User: I have an antibody Fv designed against bacterial small ribosomal subunit protein bS18.

Target: MAIKRPARRRVCYYCENKKEPDYKNYEELRQFMTDRARIKSRRQTGLCNKHQKRLALQIKRARQLALLPYVVV

Starting design: VH: EVQLVESGGGLVQPGGSLRLSCAASGFTIYDQNMHWVRQAPGKGLEWVASIVDKIGKTSYADSVKGRFTISADTSKNTAYLQMNSLRAEDTAVYYCARHTPLGMDYWGQGTLVTVSS VL: DIQMTQSPSSLSASVGDRVTITCRASQSSLLRVAWYQQKPGKAPKLLIYSASNLHSGVPSRFSGSRSGTDFTLTISSLQPEDFATYYCQQSYGLPATFGQGTKVEIK

Here is the predicted structure of the unmutated complex.
Amino acid sequence: MAIKRPARRRVCYYCENKKEPDYKNYEELRQFMTDRARIKSRRQTGLCNKHQKRLALQIKRARQLALLPYVVV
Amino acid sequence: EVQLVESGGGLVQPGGSLRLSCAASGFTIYDQNMHWVRQAPGKGLEWVASIVDKIGKTSYADSVKGRFTISADTSKNTAYLQMNSLRAEDTAVYYCARHTPLGMDYWGQGTLVTVSS
Amino acid sequence: DIQMTQSPSSLSASVGDRVTITCRASQSSLLRVAWYQQKPGKAPKLLIYSASNLHSGVPSRFSGSRSGTDFTLTISSLQPEDFATYYCQQSYGLPATFGQGTKVEIK
Repeated sequence: MAIKRPARRRVCYYCENKKEPDYKNYEELRQFMTDRARIKSRRQTGLCNKHQKRLALQIKRARQLALLPYVVV
Repeated sequence: EVQLVESGGGLVQPGGSLRLSCAASGFTIYDQNMHWVRQAPGKGLEWVASIVDKIGKTSYADSVKGRFTISADTSKNTAYLQMNSLRAEDTAVYYCARHTPLGMDYWGQGTLVTVSS
Repeated sequence: DIQMTQSPSSLSASVGDRVTITCRASQSSLLRVAWYQQKPGKAPKLLIYSASNLHSGVPSRFSGSRSGTDFTLTISSLQPEDFATYYCQQSYGLPATFGQGTKVEIK
């Protein structure tokens, strides 16, 4: 009996494009933030664990420079 | 003590050029988000340009794109606004400001640019 | 680009009055708003950041609030030193757009 192929998982954006999260390109980081400026979860981003952690660091750097917003309270 | 001091304003003819300086003290401008904001006489505030020198990022208001250039010289701890092809509507007091996560909480005193024949 | 539409353009009020100034943003995504006070011949002064937080040294009669894309600056009991022009600003990302300003005159 043939086993159906599992649903394809999303590929990590940074792995697929051979890129790294970089606060110097903070506009690109916006896609991984919610409207309230939270960093999206790994489920929402589809990023690998390595790139999710690096993303979080780079967003923090951009926030310190007032290039990306902090979370709305 | 943080201070920003603008200079270089003056009277210039339409089509002329002028360079404004924003000398900073009490912090290093290299890794800061520095802005120019202008105010025409009797009018409101208009954002003009920004620079974060550390990451090589500049941005401009549509009204000045192609005519104005923002830059920084870390060795002098000074930001500049090179204004070319000046028009009468560029007449304003020009402020520099530092943009922090709190907002623009450090402003200079302003320097007046008058563009008149 | 986010547009900031501020109203009213001017108002007159008496000492002790409650004054409300409104600013509407054209978009809501990743939006942060700051409020500034400017007196004649002076640079603007930050009053409120992130819509509702008082900047250091700002009297408690100033407050800010947000409802969707509508932002409000309130002065609960107007004082003579509050004669000034007030600006809202989109204060994240770029362009860092200002509202048109509201001139508050004391009767």

How does it sit?

Model: Numbered sequentially along each chain, heavy-chain N33, V52, H99 and P101 gather around target Q64 to Y70, where a helix runs into a loop. Heavy-chain I55 and K57 reach target Y23, K24 and E27, while light-chain L30, R32 and Y92 surround target P69. All structures here are predicted, and the binding outcomes are computed from them rather than measured.

User: The first step is heavy-chain H99L + light-chain Y92R. The histidine rests on target A66, the tyrosine on target P69. Is this version a better binder?

Model: Yes, it is predicted to bind better, and it becomes the parent for further substitutions. The leucine keeps the A66 contact, and the arginine makes a backbone hydrogen bond to target R30 despite their like charges. Light-chain R32 shifts its hydrogen bond from target Y70 to A66. Leucine may suit the nonpolar alanine better, but neither substitution is tested alone.

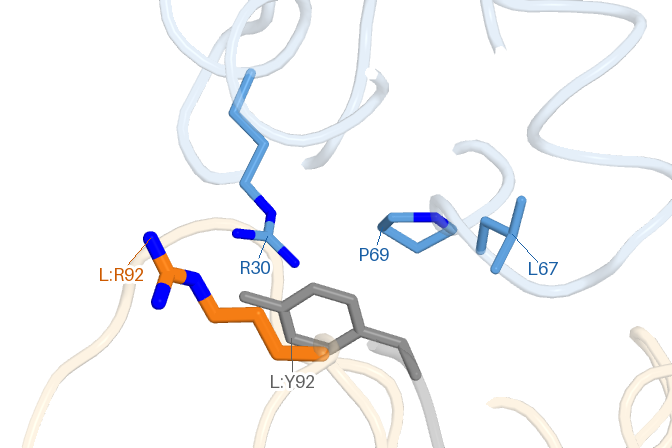
Light-chain Y92R, with the old side chain gray, the new one orange, and target R30, L67 and P69 blue. These views use one predicted model apiece and draw its polar contacts as dashes; the text follows the consensus of the predictions, so the two can differ.

User: Would you expect heavy-chain V52I + K54D + I55A + L99Y to help engagement? In that order, the old residues graze target L65 and L67, brush Y23, lie against Y23 and K24, and contact A66.

Model: No, it should hinder engagement greatly. No reliable pose emerges, so contacts cannot show which substitution is responsible.

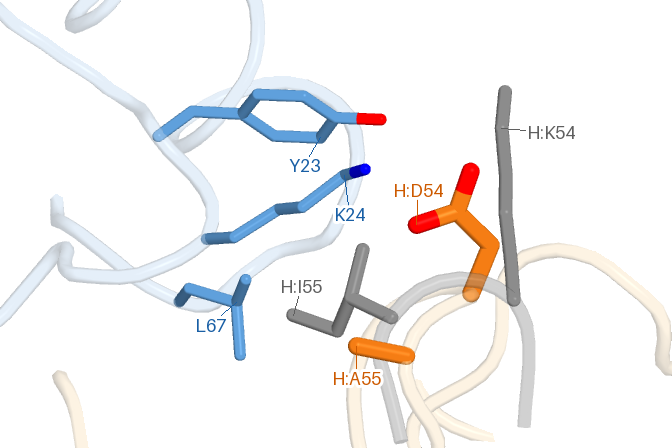
Heavy-chain K54D + I55A laid onto the parent's pose, with target Y23, K24 and L67.

User: Is heavy-chain K54E alone harmful or helpful? The lysine only skims target Y23.

Model: Very harmful, by prediction. The variant cannot be placed with confidence, and the lysine's faint contact doesn't explain why reversing its charge costs this parent so much.

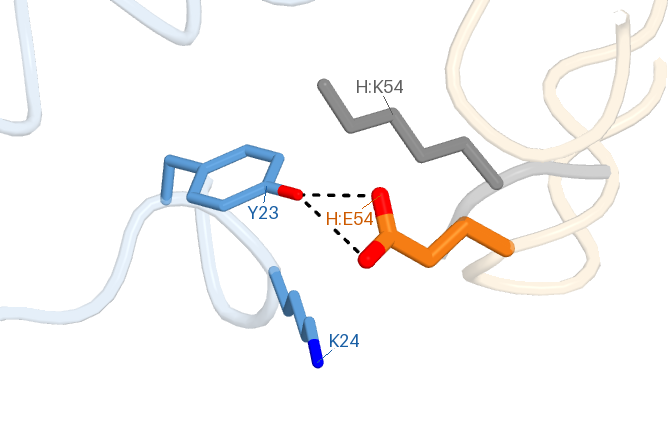
Heavy-chain K54E beside target Y23 and K24.

User: Heavy-chain K57 forms a salt bridge with target E27. Is K57H a favourable change?

Model: No, it is computed to be unfavourable. Histidine leans on target Y26 and gives up the salt bridge. Being shorter and mostly uncharged, it probably replaces lysine's polar reach poorly.

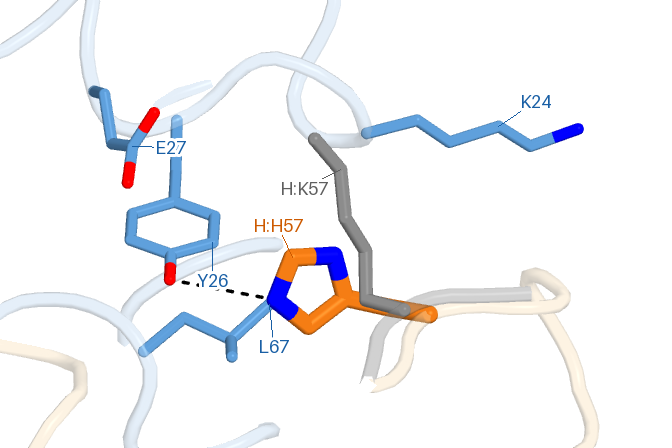
Heavy-chain K57H with target K24, Y26, E27 and L67.

User: Light-chain L30 nestles among target R30, M33, A37 and P69, and its backbone hydrogen-bonds to that of target D35. What's the verdict on L30V?

Model: Unfavourable, with much weaker predicted binding and no dependable pose. Valine is shorter and branches nearer the backbone, so it may fail to fill leucine's space.

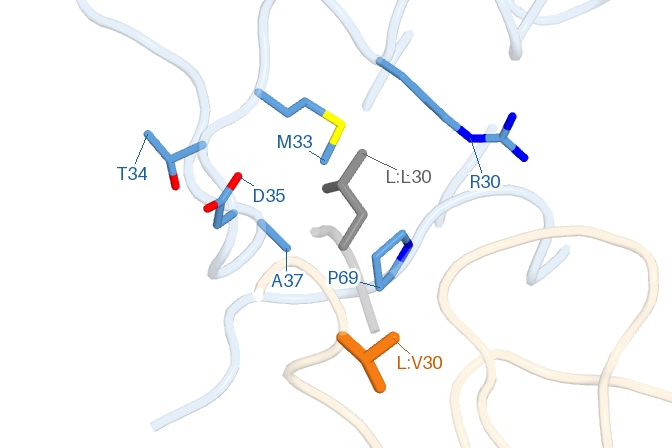
Light-chain L30V laid onto the parent's pose, among target R30, M33, T34, D35, A37 and P69.

User: Should I expect heavy-chain T100Y + light-chain G93A to boost binding? The threonine hardly reaches target A66, and the glycine just brushes target R30.

Model: No, expect a steep decline. The pose is too uncertain to give contacts. Both substitutions add bulk, so crowding is plausible, though either could be responsible.

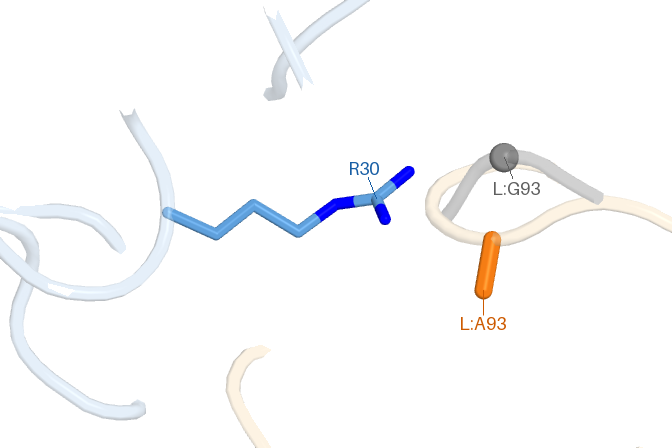
Light-chain G93A laid onto the parent's pose, near target R30.

User: Heavy-chain I55 lies against target Y23 and K24. Is the I55M version a better binder than the parent?

Model: No, it is predicted to be far poorer. Methionine keeps both contacts and adds target L67, so the contacts don't explain the drop. Isoleucine's stiffer, branched shape may matter more than extra reach.

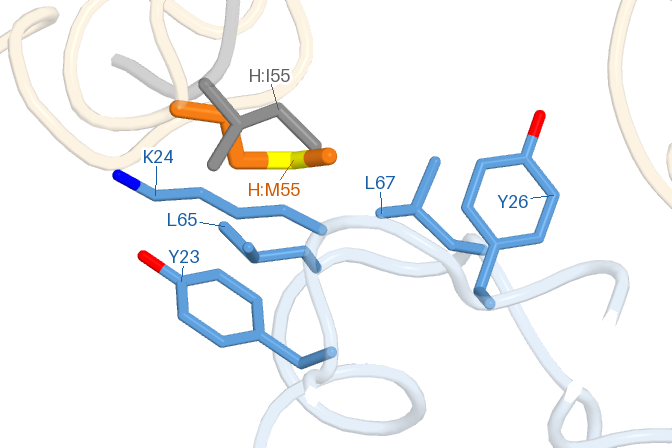
Heavy-chain I55M with target Y23, K24, Y26, L65 and L67.

User: Heavy-chain N33 hydrogen-bonds to the backbone of target L65. Would you expect N33Q to help engagement?

Model: Yes, it is expected to help, and this becomes the parent. Glutamine bonds to the backbones of both target L65 and A66, probably because its amide reaches farther. That apparently outweighs losses elsewhere: heavy-chain K57's salt bridge, heavy-chain L99's contact with target A66, and light-chain L30's backbone bond to target D35.

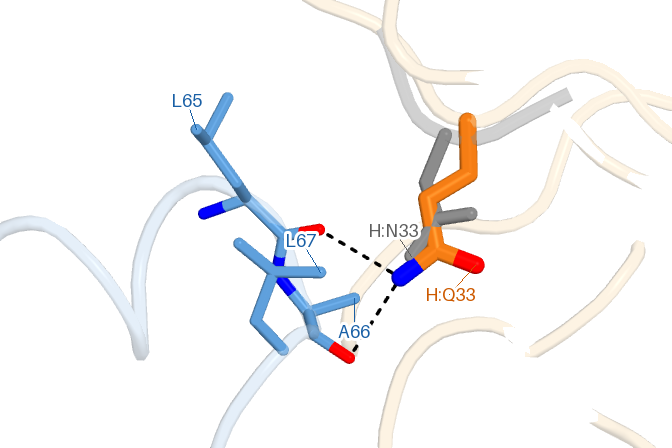
Heavy-chain N33Q beside target L65, A66 and L67.

User: Heavy-chain P101 now sits against target A66 and Y70. Is P101L harmful or helpful?

Model: Harmful, as modelled. Leucine keeps Y70 but loses A66. Proline's ring may hold the loop in a shape that suits this surface.

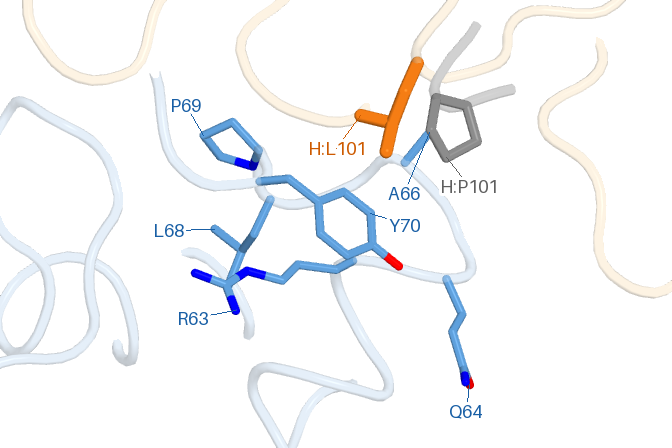
Heavy-chain P101L with target R63, Q64, A66, L68, P69 and Y70.

User: Is heavy-chain D31F + K54V favourable? The aspartate makes only glancing contact with target L65, as does the lysine with target Y23.

Model: No, the prediction is unfavourable. Valine settles against target L65, while phenylalanine scarcely touches it. The aromatic ring may be left exposed, though the two effects cannot be separated.

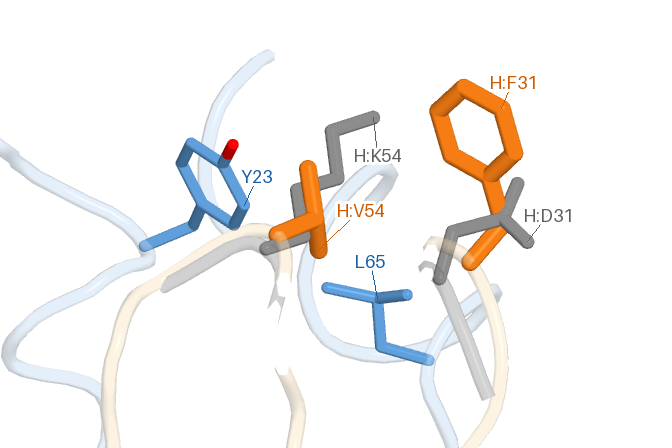
Heavy-chain D31F + K54V near target Y23 and L65.

User: What's the verdict on heavy-chain D31Y alone, replacing that same aspartate at the fringe of target L65?

Model: Strongly unfavourable, with much weaker computed binding. Tyrosine still only grazes L65, and light-chain L94 loses its backbone hydrogen bond to target Y26. A large ring here seems to gain no packing and may disturb the fit elsewhere.

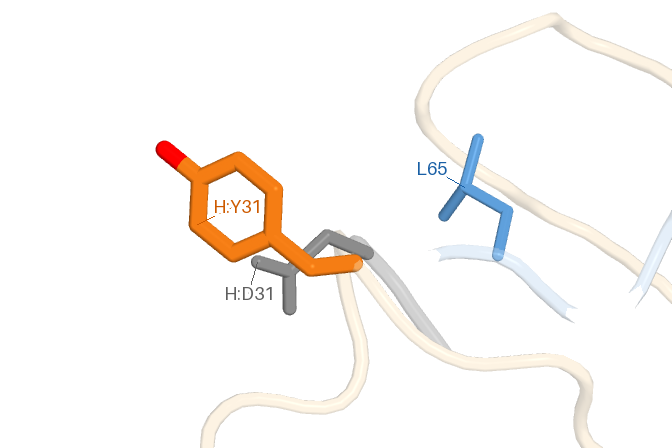
Heavy-chain D31Y near target L65.

User: Light-chain G93 lightly touches target Y26, R30, A66 and L67. Should I expect G93K to boost binding?

Model: No, expect a large decline. Lysine finds no stable partner. Light-chain S29 also loses its hydrogen bond to target D35, and light-chain L30 leaves target R30 and M33 while picking up V72. A side chain here may push the light chain out of position.

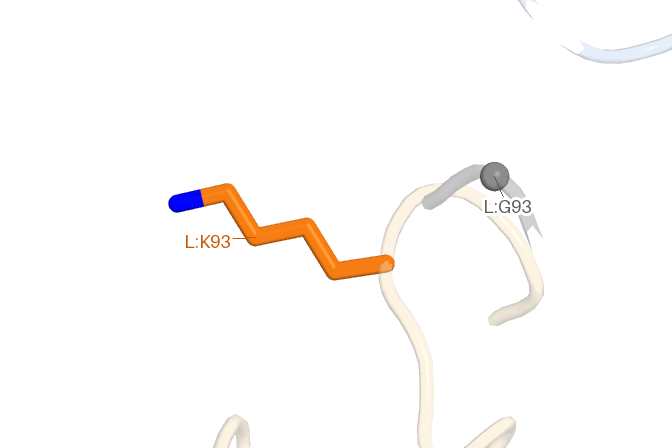
Light-chain G93K, with the parent laid onto the new pose and no target residue close enough to draw.

User: Does light-chain G93R + L94F make a better binder? It replaces the same glycine, plus a leucine that rests on target L67 and makes a backbone hydrogen bond to target Y26.

Model: No, it is predicted to be much poorer. Arginine gains a salt bridge with target E27 but presses against the like-charged target R30. Phenylalanine keeps L67 without the Y26 bond, and light-chain S29 again loses target D35. This fits a preference for glycine, although the phenylalanine may share the blame.

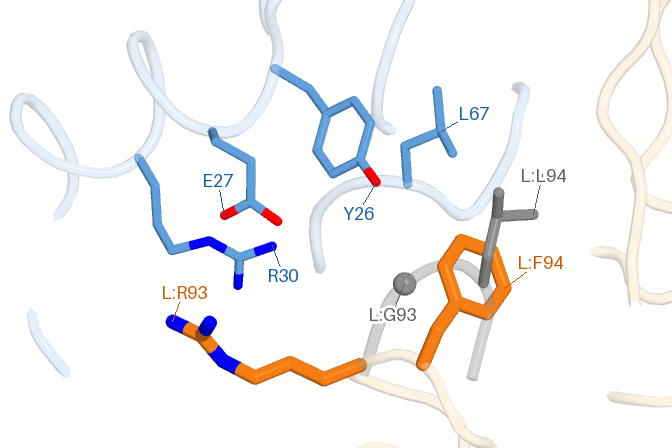
Light-chain G93R + L94F, with the parent laid onto the new pose, near target Y26, E27, R30 and L67.

User: Would you expect heavy-chain D31N + K54E with light-chain R32M + P95T to help engagement? The arginine contacts target A66 and P69 and hydrogen-bonds to A66's backbone. The aspartate, lysine and proline merely skim target L65, Y23 and Y26, respectively.

Model: Yes, it is expected to help, and all four pass into the new parent. Glutamate lies against target Y23 and hydrogen-bonds to it, while methionine covers target A66 and P69 without arginine's bond. Asparagine stays marginal, and threonine has no lasting contact. Light-chain G93 gains a backbone-to-backbone bond with target L67, though light-chain R92 loses its bond to target R30.

Methionine plausibly suits that nonpolar patch, but no single substitution can take the credit. Heavy-chain K54E alone is predicted to be very harmful in an earlier parent, so its effect appears to depend on its surroundings.

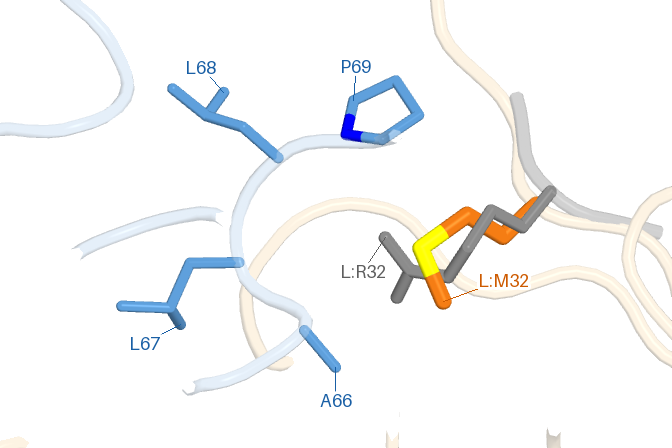
Light-chain R32M with target A66, L67, L68 and P69.

User: In this parent, heavy-chain I55 still rests on target Y23 and K24. Is I55M harmful or helpful here?

Model: Harmful, the prediction says. Methionine adds target Y26 and L67 to those contacts, but heavy-chain V52 loses its packing against target L65, as does heavy-chain E54 against target Y23. In both parents methionine touches more yet fares worse, suggesting that isoleucine's shape fits better.

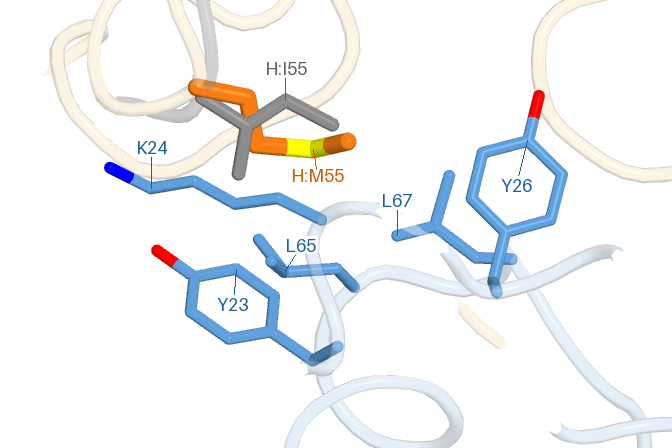
Heavy-chain I55M among target Y23, K24, Y26, L65 and L67.

User: Which design is best overall?

Model: The one carrying heavy-chain D31N + N33Q + K54E + H99L and light-chain R32M + Y92R + P95T. It is predicted to bind far better than the starting design, with a confidently modelled interface.

Its sequence: VH: EVQLVESGGGLVQPGGSLRLSCAASGFTIYNQQMHWVRQAPGKGLEWVASIVDEIGKTSYADSVKGRFTISADTSKNTAYLQMNSLRAEDTAVYYCARLTPLGMDYWGQGTLVTVSS VL: DIQMTQSPSSLSASVGDRVTITCRASQSSLLMVAWYQQKPGKAPKLLIYSASNLHSGVPSRFSGSRSGTDFTLTISSLQPEDFATYYCQQSRGLTATFGQGTKVEIK

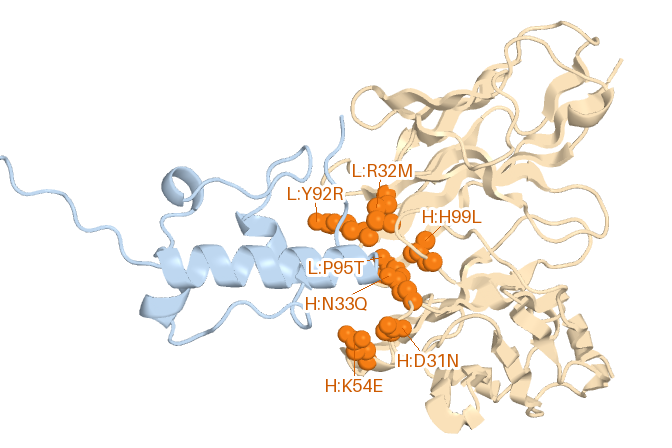
The whole final complex, with the target pale blue, the binder pale orange, and side chains that differ from the start as orange spheres.

User: What does this target want from a binder?

Model: The predictions favour nonpolar packing along target L65 to Y70, together with hydrogen bonds to that stretch's backbone. Heavy-chain Q33 supplies a long amide for those bonds and is the only gain traced to a single substitution. Heavy-chain V52, L99 and P101 and light-chain L30, M32 and L94 supply the packing, while glycine at light-chain 93 lets backbone meet backbone.

Around target Y23 and K24, they favour branched isoleucine at heavy-chain 55 and long, polar lysine at heavy-chain 57, which ends up bonding to K24's backbone. Heavy-chain E54 at target Y23 and light-chain R92 at target R30 are supported only in combination with other substitutions, as are heavy-chain L99 and light-chain M32.

They argue against aromatic rings at heavy-chain 31, methionine at 55, histidine at 57 and leucine at 101, and against shortening light-chain L30 or adding a side chain at light-chain 93. An extra contact often fails to improve predicted binding when existing ones are lost along with it.